# Designing a nanobody against CutA

The target is the divalent-cation tolerance protein CutA from Insolitispirillum peregrinum: MSRQTETDVQILYCTAADQQQALAIGQSLVDARLAACVNILGPMTSIYRWEDKTETSVEVAFIVKTTTECVDLAISLIKNMHSYELPCIVTVPVSGGCGDFLSWIRQSVAR

The starting nanobody, numbered sequentially along its chain, is: EVQLVESGGGLVQAGGSLRLSCVASGITLENNLLAWYRQPPGNERDWVATILDDLSKIADSVKGRFTVSRDNAKNTLYLQMNSLEPEDTATYYCWDVQNDIWGQGTLVTVSS

Modelled complex:
Amino acid sequence: MSRQTETDVQILYCTAADQQQALAIGQSLVDARLAACVNILGPMTSIYRWEDKTETSVEVAFIVKTTTECVDLAISLIKNMHSYELPCIVTVPVSGGCGDFLSWIRQSVAR
Amino acid sequence: EVQLVESGGGLVQAGGSLRLSCVASGITLENNLLAWYRQPPGNERDWVATILDDLSKIADSVKGRFTVSRDNAKNTLYLQMNSLEPEDTATYYCWDVQNDIWGQGTLVTVSS
Repeated sequence: MSRQTETDVQILYCTAADQQQALAIGQSLVDARLAACVNILGPMTSIYRWEDKTETSVEVAFIVKTTTECVDLAISLIKNMHSYELPCIVTVPVSGGCGDFLSWIRQSVAR
Repeated sequence: EVQLVESGGGLVQAGGSLRLSCVASGITLENNLLAWYRQPPGNERDWVATILDDLSKIADSVKGRFTVSRDNAKNTLYLQMNSLEPEDTATYYCWDVQNDIWGQGTLVTVSS
């Protein structure tokens, strides 16, 4: 286990308007080697406030597995392809994990 | 018709410089994820550089020697290659990732 609080591996938690958008974004991220993989978790119900109203909608959540060096380009690609003007894209640093899997992530992205 | 056309390749001595261009027609490159790849003789294509808006990433093997840029007014992607080495000999391709369109390539030969 690293003595640092985190590795160079990052998870992006993201939402999309539907499955088709999530697939398109995920495919582009992996093809461009900005992500090692993308997990599409499927439909979910979102509850949020927007313009002084509480809204409920059906969206798709997806997770991007990548490295710190790729995060900025990955975020920019997701924003560029997204239908929302304010899409959910947040990073979660990975503090550790299975060494072989973390290494596979590093080897799968542009470096 | 949509196409990407690379130019600027050729024969250069080690230590020299070349500037590659990739001109797009039928599509606009602005706001698209763009990349340079190279294929050394007898080998697979290797990633060289990627650019989106004002963000870019350069492969470790050429970092400090190569620079990627674009000119949106000319609808052109560039690769500036400095301090060229024989190992940089390859066919260089541009790729519009979002439209999944590749150029036909331009050959760079670096002689010792």

All structures and binding effects here are predictions from evaluating modelled interfaces, not measurements.

1. The first candidate changes T to Q at position 50, in CDR2, and is a much better predicted binder than the start. The starting design has no reliable placement on CutA, whereas Q50 hydrogen-bonds to the backbone of target A32. Glutamine's longer reach probably supplies an anchor that threonine cannot. This becomes the running best.

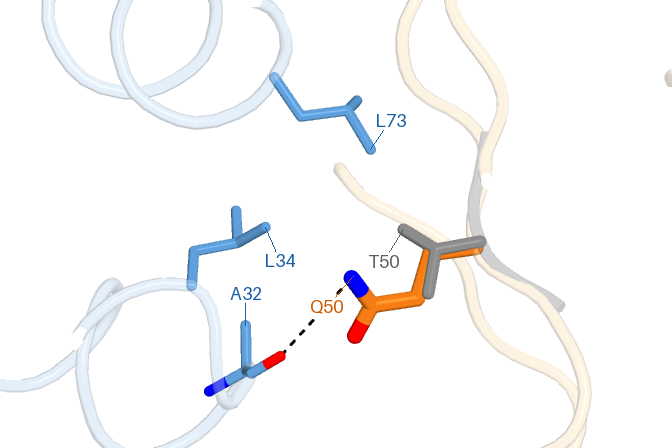
T to Q at position 50 near target A32, L34 and L73, with the old side chain gray, the new one orange and target residues blue. Here and below, any dashes link polar atoms that lie close in one sampled model; the discussion ignores those that don't recur across predictions.

2. Substituting L to W at position 33, in CDR1, gives a much poorer predicted binder. L33 rests against target L77, but with tryptophan the model cannot place the nanobody reliably. The large ring may not fit there, and L33 stays.

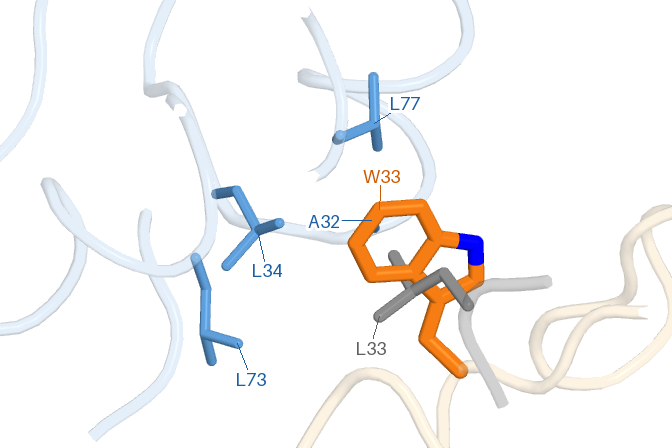
L to W at position 33, with target A32, L34, L73 and L77.

3. With S to I at position 56 in CDR2 and Q to T at position 98 in CDR3, the candidate is a far poorer predicted binder. S56 only grazes target L73, while Q98 lies against target L77. No dependable complex emerges, so neither substitution is kept, though either could be responsible.

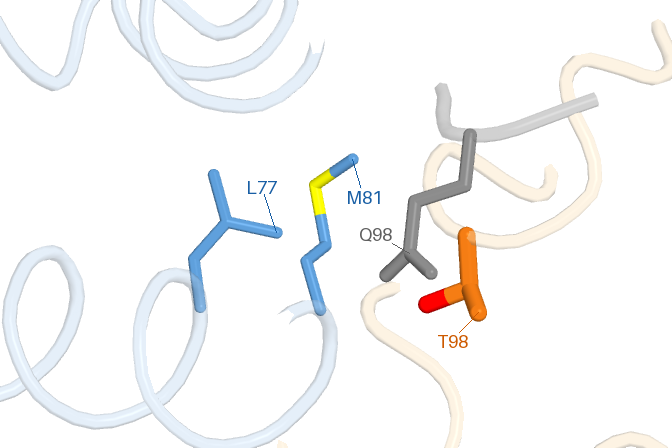
Q to T at position 98, with target L77 and M81.

4. Pairing L to V at position 33 with L to Y at position 55, in CDR2, makes a much poorer predicted binder. The leucines meet target helix residues, L33 at L77 and L55 at D72 and L73, and the candidate has no settled placement. Shortening one or enlarging the other may spoil the fit. Both leucines stay.

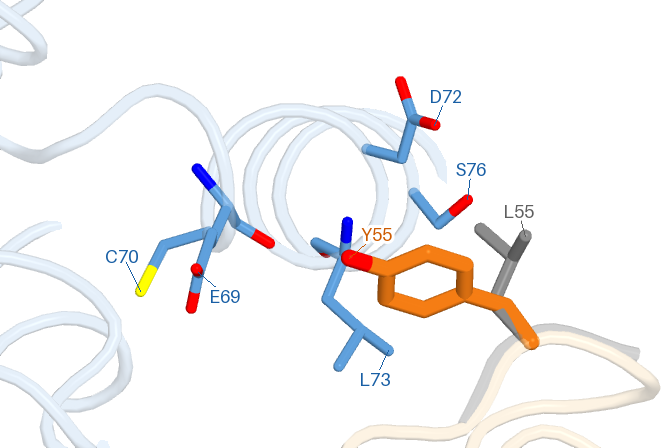
L to Y at position 55, laid onto the earlier design's pose, with target E69, C70, D72, L73 and S76.

5. Changing V to L at position 97, in CDR3, yields a better predicted binder. Valine touches target A32, while leucine reaches S28 and L77, plausibly covering more nonpolar surface. Binder L33 picks up A32 and binder K57 gains target A110, although Q98 loosens from L77. L97 joins the running best.

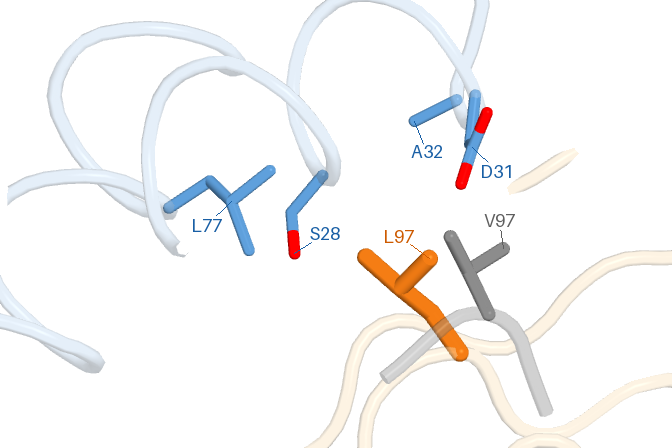
V to L at position 97, with target S28, D31, A32 and L77.

6. This candidate carries L to M at position 52 and K to R at position 57, both in CDR2, and is a far poorer predicted binder. In the running best, L52 sits against target S76 and L77. K57 forms a salt bridge with target E69, touches C70 and A110, and hydrogen-bonds to the A110 backbone. The candidate cannot be placed with confidence, leaving the cause unclear, and is dropped.

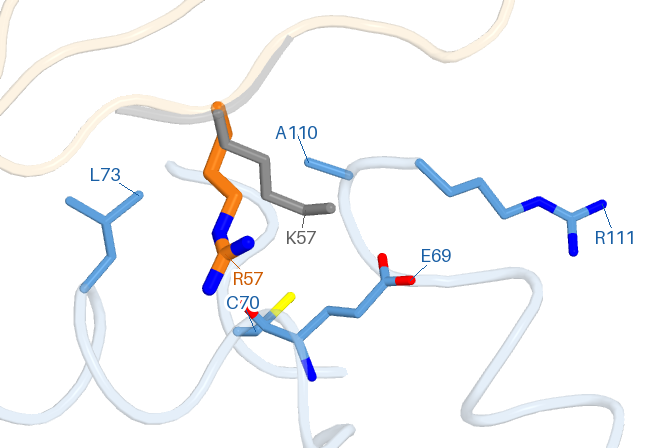
K to R at position 57, laid onto the earlier design's pose, with target E69, C70, L73, A110 and R111.

7. Combining E to K at position 30, in CDR1, with K to R at position 57 produces a better predicted binder. R57 keeps the salt bridge and the A110 backbone bond, adds a hydrogen bond to the backbone of target E69, and lies along E69, C70 and L73. Binder Q50 gains target L34 and L73, and L52 also gains L73. Arginine's broad, donor-rich tip may suit this site. Position 30 makes no lasting contact with either residue, but its charge reversal could still contribute. Both substitutions carry forward.

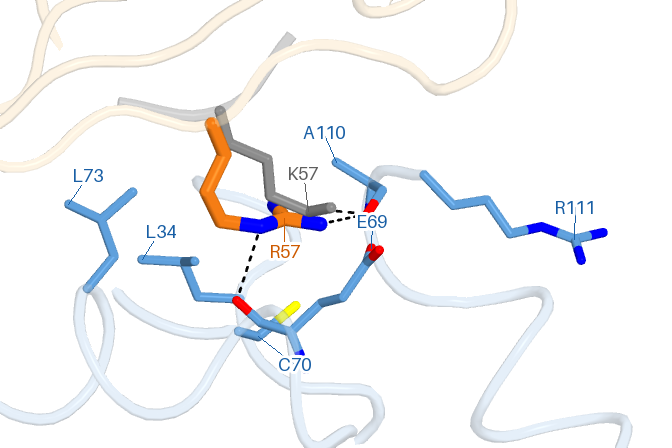
K to R at position 57, with target L34, E69, C70, L73, A110 and R111.

8. On its own, L to M at position 52 makes a much poorer predicted binder. Methionine keeps target S76 and L77 but trades L73 for N80. New hydrogen bonds join binder Q98 to N80 and the backbones of binder D60 and target R111. However, L33 and L97 both leave target L77, and Q50 leaves L34. The lost nonpolar contact may outweigh the polar gains here. The running best is unchanged.

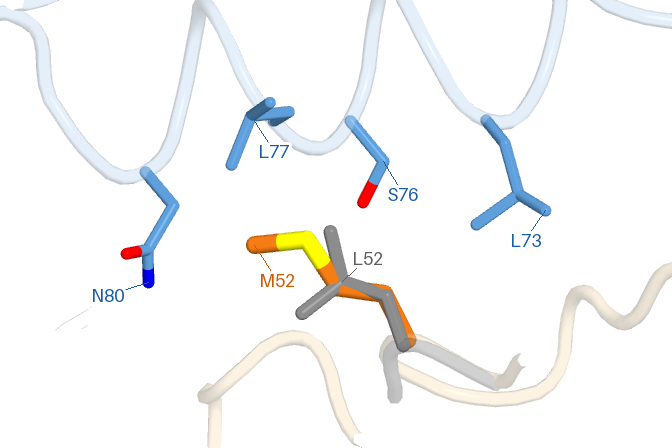
L to M at position 52, with target L73, S76, L77 and N80.

9. L to M at position 52 together with S to T at position 56 gives a far poorer predicted binder. L52 spans target L73, S76 and L77, and S56 skims L73, but the candidate finds no reliable arrangement. Methionine alone is already costly in this background, so threonine's effect is unknown. Neither is adopted.

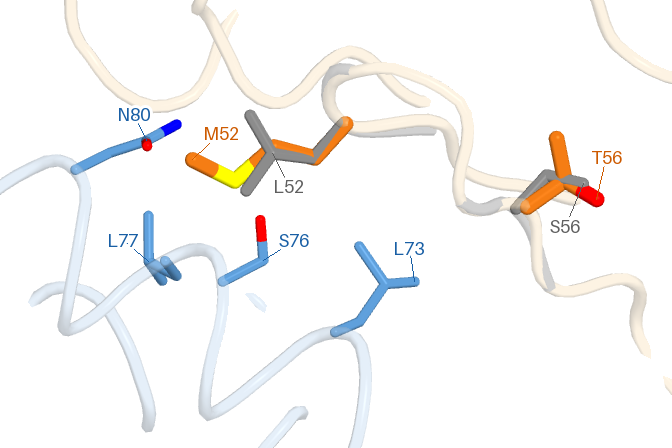
L to M at position 52 and S to T at position 56, laid onto the earlier design's pose, with target L73, S76, L77 and N80.

10. The substitution Q to Y at position 98 leaves a much poorer predicted binder. Q98 only brushes target L77, yet tyrosine leaves the placement uncertain. That light contact explains little, though a rigid ring may be hard to accommodate. Q98 is retained.

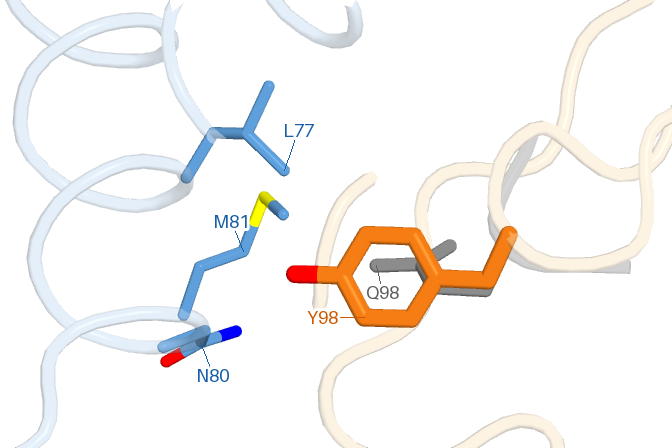
Q to Y at position 98, laid onto the earlier design's pose, with target L77, N80 and M81.

11. A candidate with L to F at position 97 is a far poorer predicted binder. Phenylalanine keeps target S28 but exchanges L77 for D31 and A32. Binder L33 also loses L77, and Q50 loses both L34 and its bond to the A32 backbone. The ring seems to unsettle its neighbours, so leucine stays.

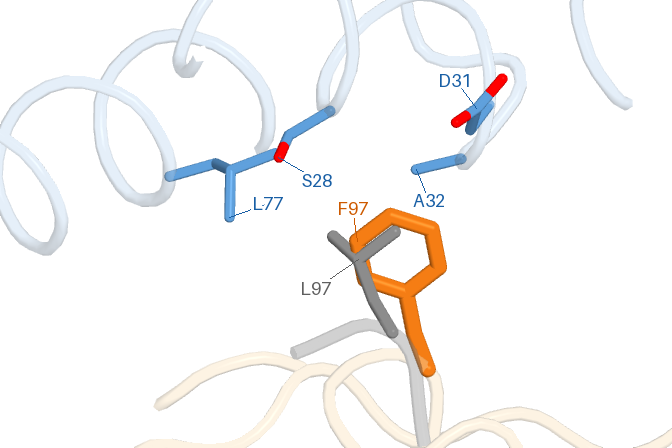
L to F at position 97, with target S28, D31, A32 and L77.

12. Changing L to K at position 52 results in a much poorer predicted binder, and it is set aside. Leucine nestles against target L73, S76 and L77, whereas lysine yields no trustworthy complex. Burying a charge against this largely nonpolar patch is probably costly.

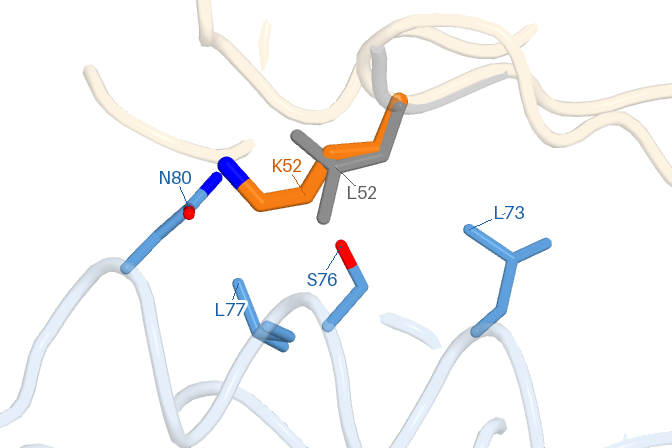
L to K at position 52, laid onto the earlier design's pose, with target L73, S76, L77 and N80.

13. With L to M at position 52 and A to E at position 59, in CDR2, the candidate is a better predicted binder. M52 again trades target L73 for N80, and Q98 bonds to N80, but this time L97 keeps L77. R57 gives up its bond to the E69 backbone and gains bonds to the backbones of target R33 and V109. Binder L33 loses L77, and binder W47 loses target R111. Comparison with candidate 8 shows that E59 makes the difference when M52 is present. Its contacts do not explain why, since position 59 merely shifts from grazing target R111 to grazing A110. Both substitutions enter the running best.

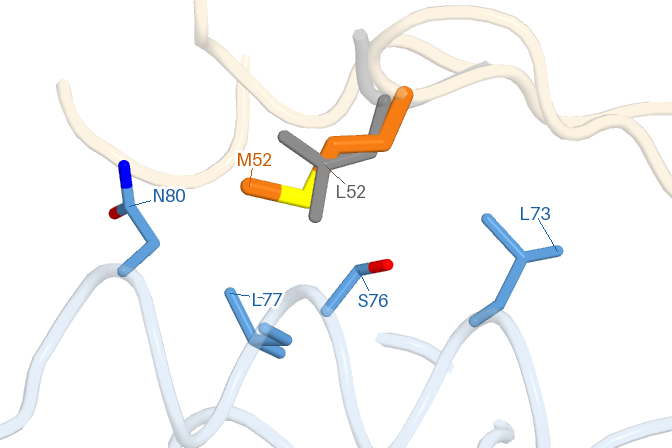
L to M at position 52, with target L73, S76, L77 and N80.

14. Reverting L to V at position 97 gives a poorer predicted binder. Valine retreats from target S28 and L77 to A32. Binder L33 swaps A32 for L77, W47 regains R111 and R57 regains L73, but R57 loses its bonds to the R33 and V109 backbones. As candidate 5 suggests, leucine's reach seems useful, and it is kept.

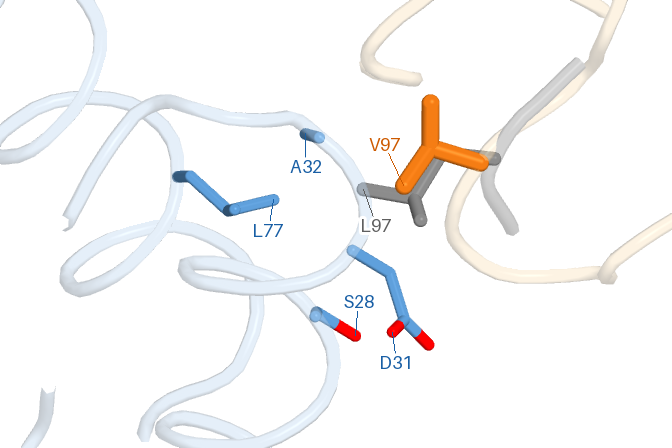
L to V at position 97, with target S28, D31, A32 and L77.

15. I to V at position 58, in CDR2, plus L to W at position 97 makes a far poorer predicted binder. Either residue at 58 has only slight contact with target E69. W97 keeps S28 and L77 and even hydrogen-bonds to S28, while R57 gains L73. Yet binder L33 loses target A32 and binder W95 loses target D31. Crowding by tryptophan is plausible, although V58 is not tested alone. The pair is discarded.

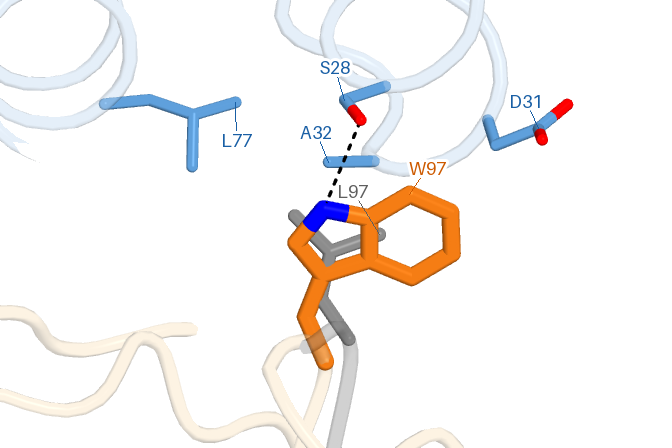
L to W at position 97, with target S28, D31, A32 and L77.

16. After S to A at position 56, the candidate is an about equally good predicted binder. Both small side chains just skim target L73, suggesting that serine's hydroxyl contributes little. The running best keeps S56.

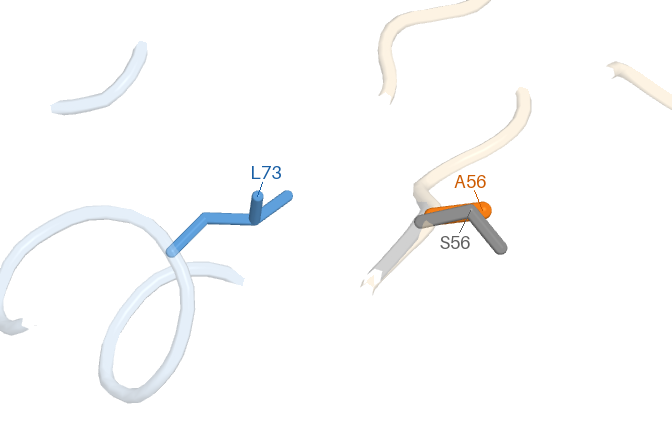
S to A at position 56, with target L73.

17. Substituting L to G at position 55 and L to Y at position 97 gives a much poorer predicted binder. L55 covers target D72 and L73, and L97 covers S28 and L77. The candidate has no credible placement and is not kept. Glycine removes a contacting side chain and tyrosine adds another ring at 97, so either or both could be at fault.

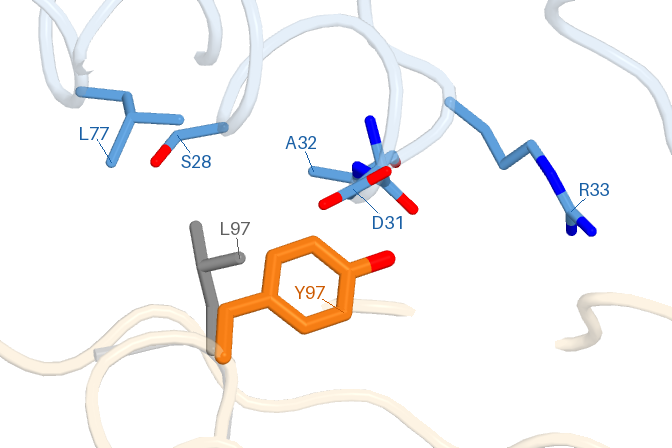
L to Y at position 97, laid onto the earlier design's pose, with target S28, D31, A32, R33 and L77.

The best design overall is candidate 13, a much better predicted binder than the start, with a confidently modelled interface. It carries K30, Q50, M52, R57, E59 and L97: EVQLVESGGGLVQAGGSLRLSCVASGITLKNNLLAWYRQPPGNERDWVAQIMDDLSRIEDSVKGRFTVSRDNAKNTLYLQMNSLEPEDTATYYCWDLQNDIWGQGTLVTVSS

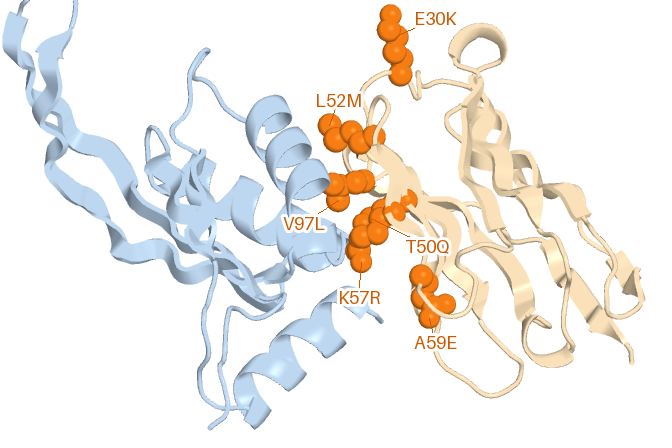
The whole final complex, with the target pale blue, the binder pale orange and side chains that differ from the start as orange spheres.

The predictions favor a binder that covers CutA's helical surface around A32, L73 and L77 with moderately sized nonpolar side chains. These are leucine at binder positions 33, 55 and 97, and at 52 either leucine or, in the company of E59, methionine. Binder W95 adds cover over target D31 and A32.

They also favor polar anchors around this patch. Glutamine at 50 reaches the target A32 backbone, and a long, positively charged residue at 57 lies beside target E69, with the final arginine bonding to the R33 and V109 backbones. Binder Q98 and the backbone of N31 hydrogen-bond to target N80. Framework K63 forms a salt bridge with target E69, though binder D60 puts a like charge nearby. Position 56 accepts either serine or alanine.

The predictions argue against new aromatic rings at 33, 97 and 98, shortening 97 to valine, and lysine at 52. They also discourage judging a substitution apart from its background, since methionine at 52 appears both in much poorer predicted binders and in the best one.